# An antibody Fv against a bacterial DUF370 domain-containing protein

Target, a bacterial DUF370 domain-containing protein: MYLHLGNNYVIKNSEIIGIFDIRNKRTNLYRLFLKPQLGTSKVLDLTDAYPPASCIVTSDKIILSGISSKTLMNR

Starting Fv, numbered sequentially along each chain: VH: QVQLVQSGAEVKKPGASVKVSCKASGYDFLGYYIHWVRQAPGQGLEWMGRINPQDIPTKYAPRLQDRVTMTRDTSTSTVYMELSSLRSEDTAVYYCARRGWGDSWSPDVWGQGTTVTVSS VL: DVVMTQSPLSLPVTLGQPASISCKSSQSLVDSEGYTFLNWFQQRPGQSPRRLIYKVSDRDSGVPDRFSGSGSGTDFTLKISRVEAEDVGVYYCMQNFEYPWTFGQGTRLEIK

Folding the sequences together gives this model.
């Protein structure tokens, strides 16, 4: 089973640890987990020209998507 | 410090190709998109396309997509822009630029520019 | 493509006086989340462009507070409250709302 994350990128559902809404930048998830890692090779940025709406956490990468976490979880 | 250092000036004849390099240093090369922008003499700026070093498909300006190719070499932290079938109107300064992070999705660091002159 | 139109294209200013540059886009630059994708760049003579302002009004690091951006939707303004000699150059607005990214024609600021 594969999930489309935008920018023609797919991932196996089995690789996903979690899918999170990151549009609220005041949360501890954003401030303490995501923000310190932005601009590093641990982050695969699929957002391109759009602000990130969700992050998808895997064992070795944080993937940023312009697709909302609600939309991704309903696929 | 964050730097983008580009290859030196080139003089080419119409119909040839040019390949400009952009070497990144002072930051995590894989964490940022690199854009290419050119500026003809006395003219404004034209976006050419962008590349993500993490193997995401490149995107090119529609006007140039048949003639431009962007590649990267992660071992040297370098991106390349190749423009083929050169015309006199391709005479310009070619810039690489890093896309910023945070609340910004626009270029925050620019290379010094590479002058490409196309003349018969 | 989104067309970006600047005015004036040439802006002679007396030292210490204010300057104002207008930029208009052919379509809204606001996305569904309320972000506005409008930037200002400065290009000093013989240099690469330098980002001044992003997201309409957010100054980049190291940009003096005499530079300010404002506007919404399709109409944007860059203001310099008191022009200094080092401000000579060409100023570009740019949209990064969609590809291809497009720039205004540039406004040449000169000291008269």
């Amino acid at each position: 089973m594969y999930l489309h994350l935008g920018n023609n990128y797919v991932i196996k559902n089995s690789e996903i640890i979690g899918i999170f809404d990151i549009r609220n930048k005041r949360t501890n998830l954003y401030r303490l987990f995501l923000k310190p890692q932005l601009g590093t090779s641990k982050v695969l940025d699929l957002t391109d020209a759009y602000p990130p709406a969700s992050c998808i956490v895997t064992s070795d990468k944080i993937i940023l998507s312009g697709i909302s976490s609600k939309t991704l979880m309903n696929r | 410090q964050v730097q983008l250092v580009q290859s030196g000036a080139e003089v080419k004849k119409p119909g040839a190709s040019v390949k400009v390099s952009c070497k990144a240093s002072g930051y995590d090369f894989l964490g940022y998109y690199i854009h290419w922008v050119r500026q003809a003499p006395g003219q404004g700026l034209e976006w050419m396309g962008r590349i993500n070093p993490q193997d995401i498909p490149t995107k090119y300006a529609p006007r140039l997509q048949d003639r431009v190719t962007m590649t990267r070499d992660t071992s040297t932290s370098t991106v390349y822009m190749e423009l083929s079938s050169l015309r006199s109107e391709d005479t310009a300064v070619y810039y690489c630029a890093r896309r910023g992070w945070g609340d910004s999705w626009s270029p925050d660091v620019w290379g010094q520019g590479t002058t490409v002159t196309v003349s018969s | 493509d989104v067309v970006m139109t600047q005015s004036p294209l040439s802006l002679p200013v007396t030292l210490g006086q204010p300057a104002s540059i207008s930029c208009k886009s052919s379509q809204s630059l606001v996305d569904s989340e309320g972000y506005t994708f409008l930037n200002w760049f400065q290009q000093r003579p013989g240099q690469s462009p330098r980002r001044l302002i992003y997201k309409v009004s957010d100054r980049d690091s190291g940009v003096p507070d005499r530079f300010s951006g404002s506007g919404s939707g399709t109409d944007f303004t860059l203001k310099i409250s008191r022009v200094e000699a080092e401000d000579v150059g060409v100023y570009y607005c740019m949209q990064n709302f969609e590809y291809p990214w497009t720039f205004g024609q540039g406004t040449r600021l000169e000291i008269k």

All structures and binding outcomes here were computed, and none was measured in an experiment.

## CDR-H1 and CDR-H2

The first variant made two VH substitutions, G to Y at position 31 and P to L at position 57. G31 had only grazed target G39 and T40, and P57 had made faint contact with target N7. According to the prediction, the pair made the Fv far worse at holding the target, so the starting design remained the incumbent, the best design so far. No reliable binding pose emerged. Glycine and proline both influence loop shape, and tyrosine needs much more room than glycine, so either substitution could have been responsible.

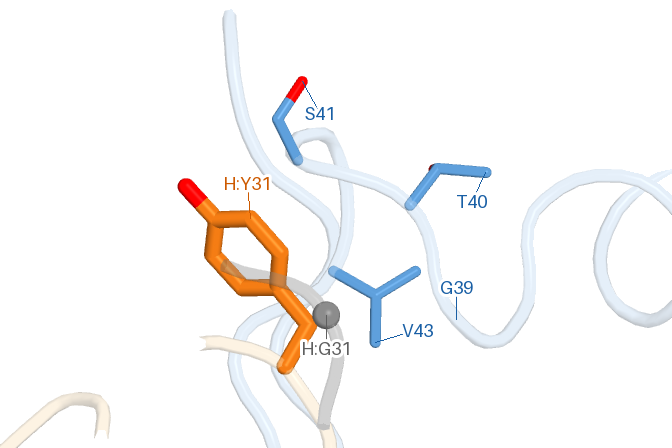
VH G to Y at position 31 near target G39, T40, S41 and V43, with the old residue gray, the new one orange and the target blue. Each close-up shows one of several predicted models, with close polar atoms joined by dashes; a bond that most other predictions lack is treated as absent in the text.

Next came Q to F at position 54 of VH. Q54 had hydrogen-bonded to target K61 and the backbone of V43 while resting against L44. The prediction marked this variant as a far worse binder, and it was dropped. The Fv could not be placed on the target with confidence. Phenylalanine can make neither hydrogen bond, and its ring may have been too bulky for the site.

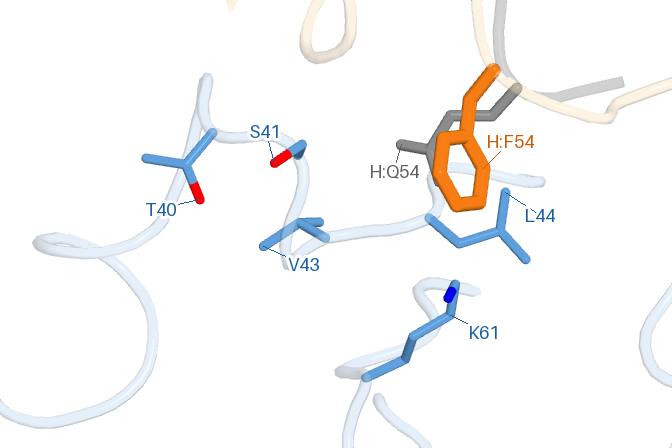
VH Q to F at position 54, with target V43, L44 and K61.

## CDR-L1, CDR-H3 and their neighbors

In VL, E to R at position 33 reversed the charge of a residue that had formed a salt bridge with target R23. Set against the incumbent, this variant was a stronger predicted binder and took its place. R33 lay against target P51. Exposed salt bridges often contribute little because water competes for both charges, so packing arginine's long side chain against a proline may have been worth more.

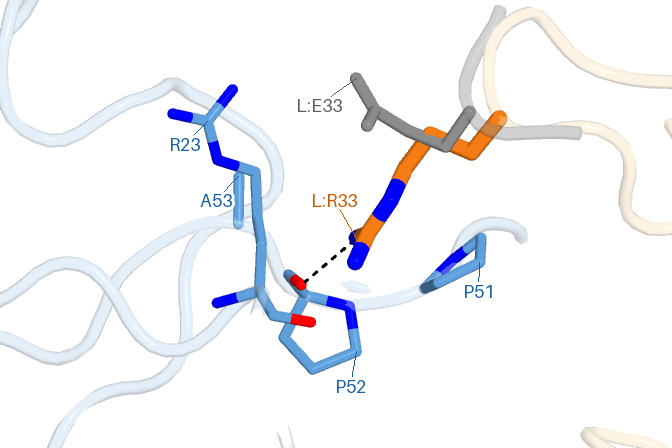
VL E to R at position 33, with target R23, P51, P52 and A53.

In VH, W to I at position 101 replaced a large ring that had touched target L38, G39, V43, D45 and L64. When it was introduced, predicted binding improved, and the substitution was carried forward. I101 kept only the contact with target L38, and VH W105 lost its packing against target Y50. These losses did not explain the gain. Possibly the tryptophan had crowded the interface or shielded the charged target D45 from water.

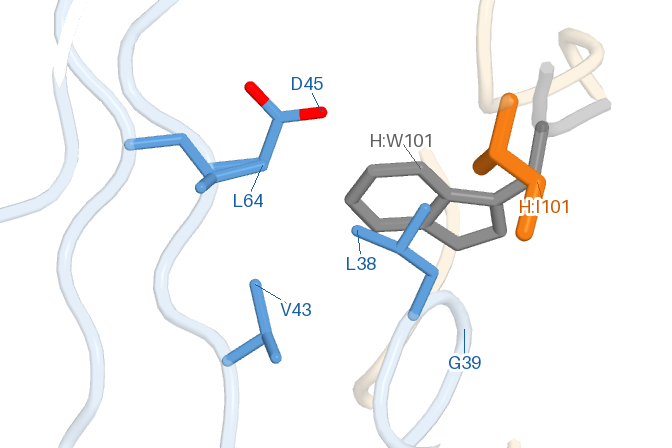
VH W to I at position 101, with target L38, G39, V43, D45 and L64.

The next variant combined K to H at position 59 with R to S at position 99, both in VH. K59 had formed a salt bridge with target D48, while R99 had formed one with target D45 and hydrogen-bonded to the D48 backbone. The modelled complex bound less tightly than the incumbent, and neither substitution was kept.

H59 made no consistent contact, and S99 only brushed target A49. Elsewhere, VL F37 gained packing against target Y50, and VH D28 lost a hydrogen bond to target S41. Removing positive partners from the target's two aspartates was the likely cost, though the share of each substitution was unknown.

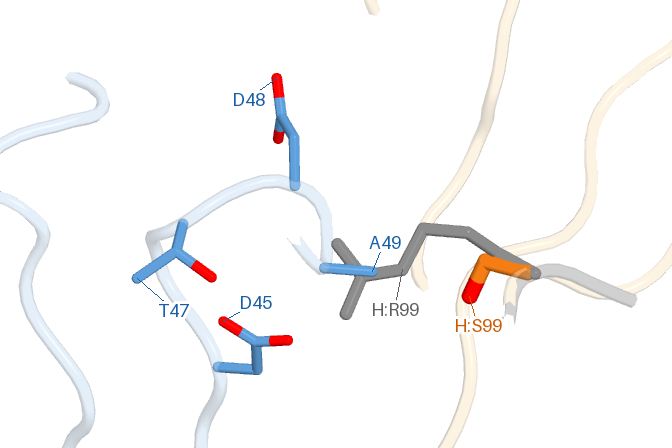
VH R to S at position 99, with target D45, T47, D48 and A49.

Another VH pair followed, I to V at position 56 and I to W at position 101. I56 had rested on target L44 and L46, and I101 on target L38. The prediction had this variant holding the target less well, so both isoleucines stayed. V56 still reached both leucines, and W101 recovered its earlier contacts. Given the previous result at position 101, tryptophan was the likelier cause, although valine could have contributed.

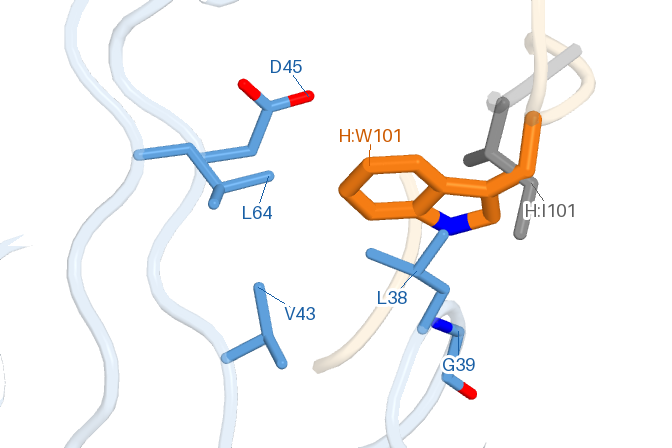
VH I to W at position 101, with target L38, G39, V43, D45 and L64.

## The loops facing target L38 to S41 and D48 to P51

One variant changed both chains, with D to E at position 28 of VH and D to H at position 31 of VL. D28 had packed against target T40 and S41 and hydrogen-bonded to the backbone and side chain of S41. D31 had scarcely reached target P51. The computed verdict was a better binder, and this variant became the incumbent.

E28 retained the hydrogen bonds and the T40 contact but no longer packed against S41, while H31 settled against target Y50 and P51. A histidine ring plausibly suited those two rings better than a carboxylate did, but the gain could be assigned only to the pair.

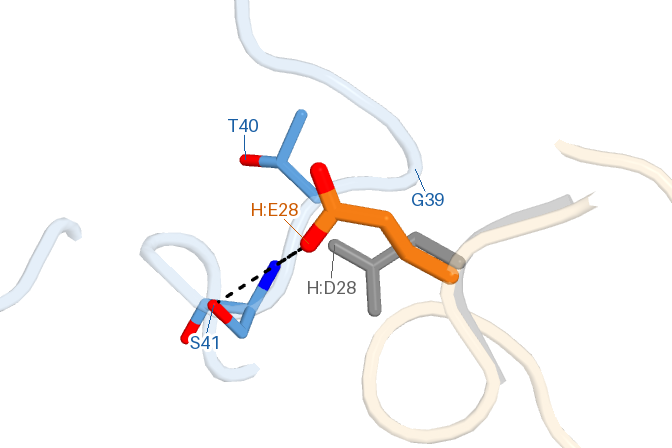
VH D to E at position 28, with target G39, T40 and S41.

In VL, Y to F at position 99 removed the hydroxyl from a residue that had hydrogen-bonded to target D48 and packed against D48 and A49. Compared with the incumbent, the variant was a roughly equivalent predicted binder, and Y99 stayed. F99 packed against D48 alone. VL F37 picked up target A49, while VH Y33 lost its contact with D48. The hydrogen bond may have been dispensable because D48 also had VH R50 and K59 as partners.

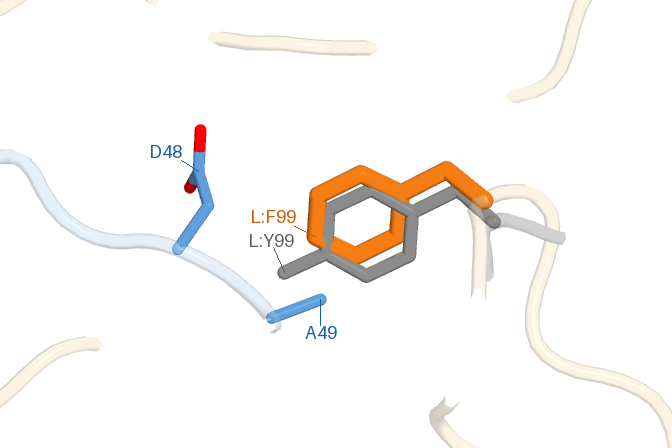
VL Y to F at position 99, with target D48 and A49.

The following variant joined I to W at position 101 of VH with F to L at position 37 of VL. In the incumbent, I101 lay against target L38 and G39, and F37 against target P51. With both introduced, predicted binding weakened, and the variant was set aside. W101 touched target L38, D45 and L64, whereas L37 lost P51 and only skimmed target A49. Leucine may have been too short to cover the proline, but its effect could not be separated from that of the tryptophan.

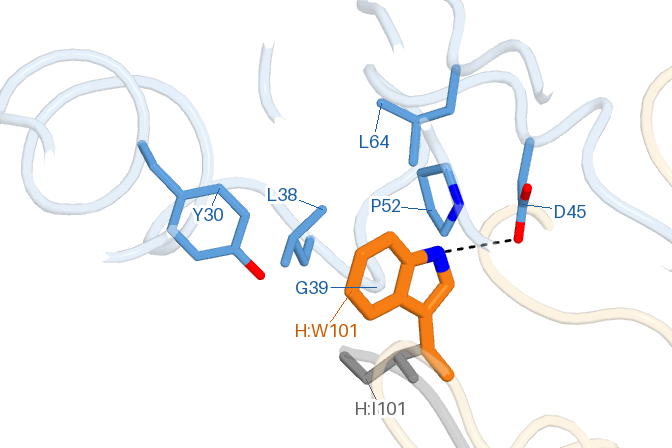
VH I to W at position 101, with target L38, G39, D45 and L64.

Then I to W at position 101 of VH was made alone, replacing the isoleucine that sat against target L38 and G39. This complex was computed to bind less tightly than the incumbent, and I101 remained. W101 again spread across target L38, G39, V43, D45 and L64. Single substitutions in both directions had now favored isoleucine, suggesting that a compact fit mattered more here than broad contact. The tryptophan could therefore have accounted for the losses in both paired variants that restored it.

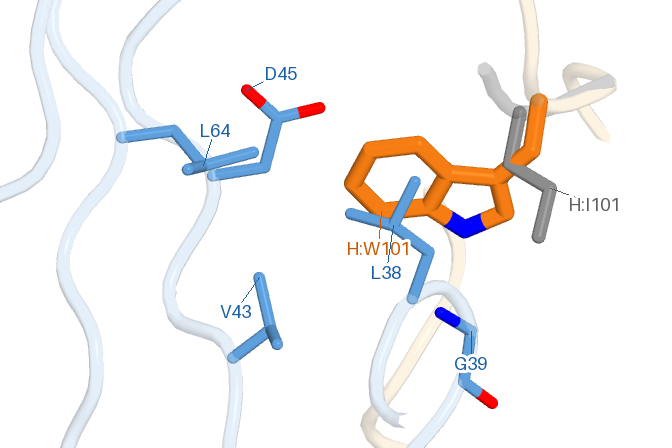
VH I to W at position 101, beside target L38, G39, V43, D45 and L64.

The light chain had its own W101, which made only marginal contact with target A49, and the next substitution was W to V at position 101 of VL. By the prediction, it left the Fv worse at holding the target, and it was not adopted. V101 had no lasting contact with the target. So small a change in contact hardly explained the loss. This CDR-L3 position commonly packs between VH and VL, so the ring may have supported the neighboring binding loops.

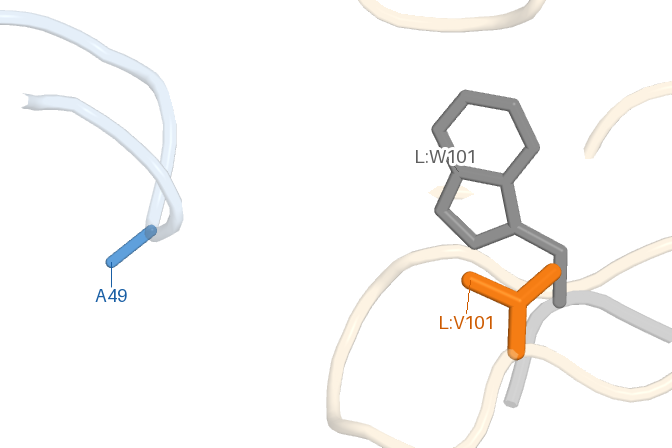
VL W to V at position 101, with target A49.

## Across the heavy-chain loops

In VH, E to D at position 28 was paired with I to V at position 56. E28 had touched target T40 and hydrogen-bonded to S41, and I56 had lain against target L44 and L46. This was predicted to be an essentially neutral change, and the incumbent stood.

D28 kept those contacts and added packing against S41, while V56 made only glancing contact with target N7, L44, D45 and L46. Both positions seemed to tolerate a shorter side chain, unless opposing effects cancelled. That hinted, without proving it, that VL H31 had supplied the gain it shared with VH E28.

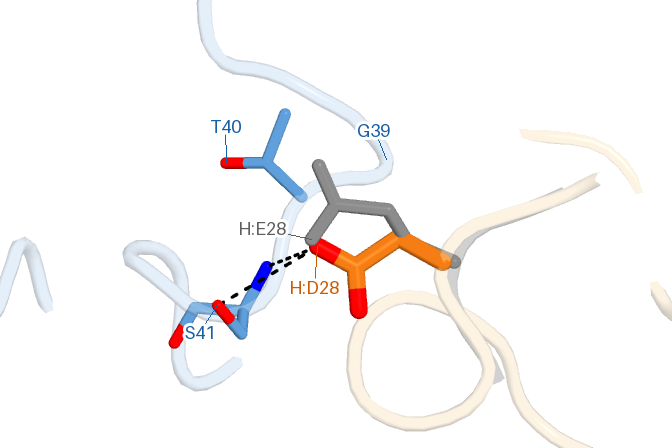
VH E to D at position 28, with target G39, T40 and S41.

The substitution G to Y at position 31 of VH was next made by itself, at a glycine that still only grazed target G39 and T40. Against the incumbent, the variant was a far weaker predicted binder and was discarded. Once more, no dependable pose was found. Tyrosine here was thus enough to disrupt the modelled complex without any change at VH P57. The loop probably lay too close to the target to admit a ring, or needed a backbone shape that favored glycine.

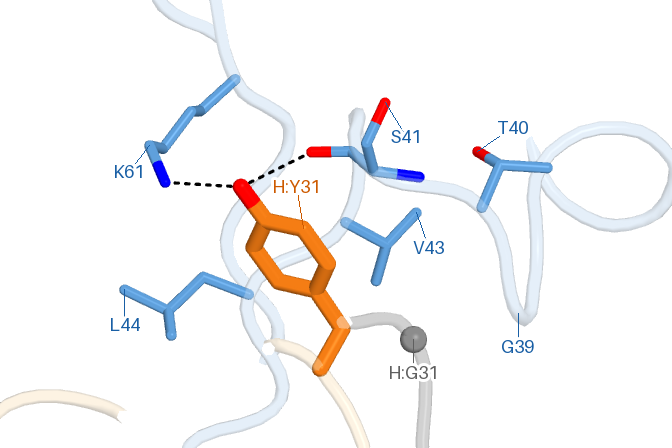
VH G to Y at position 31, with target G39, T40, S41, V43, L44 and K61.

Two polar VH residues were then changed together, Q to L at position 54 and D to N at position 103. Q54 had hydrogen-bonded to target K61 and the V43 backbone and touched L44, while D103 had formed a salt bridge with target K25. Introducing the pair greatly weakened predicted binding, and neither was retained. L54 kept only the packing against L44, and N103 held K25 through a hydrogen bond. The missing hydrogen bonds at position 54 and the missing charge at position 103 could both have mattered.

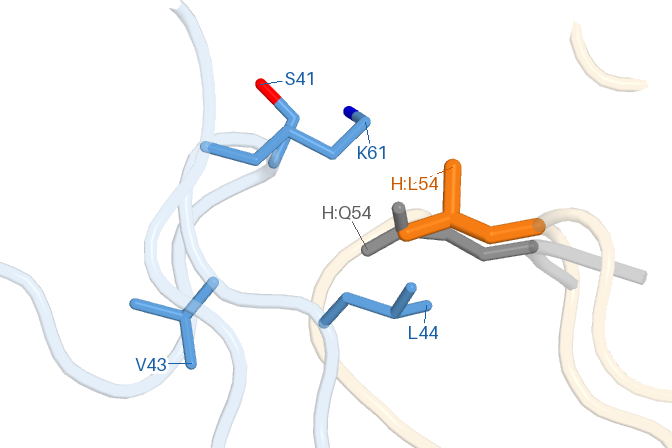
VH Q to L at position 54, with target S41, V43, L44 and K61.

A single VH substitution, Q to T at position 54, put a smaller polar residue where glutamine had engaged target V43, L44 and K61. The resulting complex was expected to bind less tightly than the incumbent, so Q54 stayed. T54 touched L44 but made neither hydrogen bond. Together with the phenylalanine and leucine variants, this suggested that the site needed both polarity and reach, which glutamine's amide supplied.

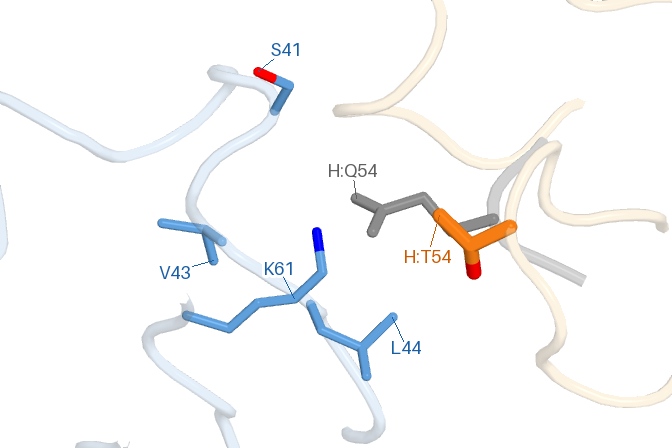
VH Q to T at position 54, with target S41, V43, L44 and K61.

In VH, W to V at position 105 replaced a ring that had lain against target P51 and P52. According to the prediction, the variant held the target less well, and W105 was kept. V105 touched target A49 instead of the prolines. Proline packs well against an aromatic face, which the small, branched valine probably could not replace.

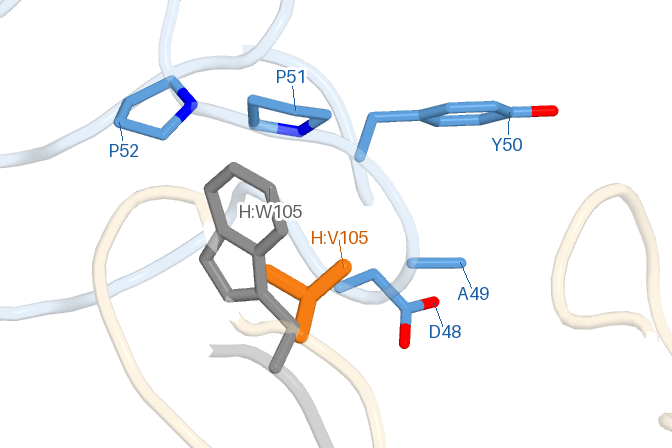
VH W to V at position 105, with target A49, Y50, P51 and P52.

## The whole interface

The best design overall carried D to E at position 28 and W to I at position 101 in VH, with D to H at position 31 and E to R at position 33 in VL. It was predicted to bind far better than the starting Fv, and its interface was modelled with confidence. In this complex, VL R33 packed against target R23 and P51 and hydrogen-bonded to the backbone of P51 and P52, while VL Y35 hydrogen-bonded to target K25.

Final Fv: VH: QVQLVQSGAEVKKPGASVKVSCKASGYEFLGYYIHWVRQAPGQGLEWMGRINPQDIPTKYAPRLQDRVTMTRDTSTSTVYMELSSLRSEDTAVYYCARRGIGDSWSPDVWGQGTTVTVSS VL: DVVMTQSPLSLPVTLGQPASISCKSSQSLVHSRGYTFLNWFQQRPGQSPRRLIYKVSDRDSGVPDRFSGSGSGTDFTLKISRVEAEDVGVYYCMQNFEYPWTFGQGTRLEIK

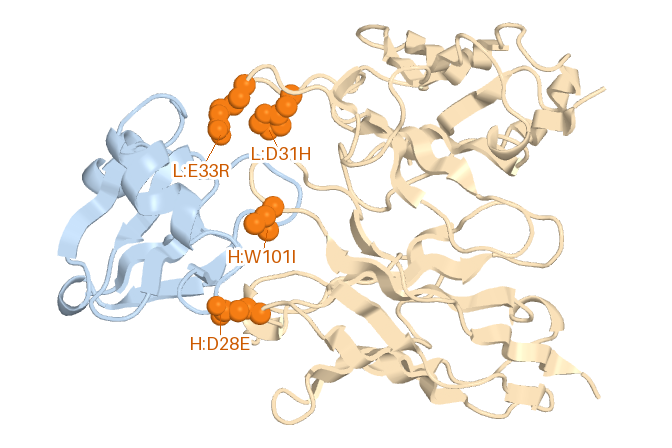
The whole final complex, with the target pale blue, the binder pale orange and the side chains that differ from the start as orange spheres.

The predictions favored a binder that met target D45 and D48 with positive charges, supplied by VH R50, K59 and R99, with VH Y33 packed alongside. They favored a long, polar glutamine at VH 54 to reach target K61 and the V43 backbone, and the best design kept an aliphatic residue at VH 56 beside target L44 and L46. Along target L38 to S41, the preferred residues were glycine at VH 31 and a compact isoleucine at VH 101, while either acidic residue at VH 28 could hydrogen-bond to S41.

Around target Y50, P51 and P52, the favored design offered rings at VH W105 and VL H31, Y35 and F37, together with arginine rather than glutamate at VL 33. Either tyrosine or phenylalanine served at VL 99. VH D103 paired with target K25, though its contribution was never isolated.

The predictions argued against a bulky ring at VH 31, 54 or 101, against giving up the hydrogen bonds of VH Q54, and against removing the positive charges at VH 59 and 99 together. They also disfavored shrinking the tryptophans at VH 105 and VL 101, even though the latter hardly met the target.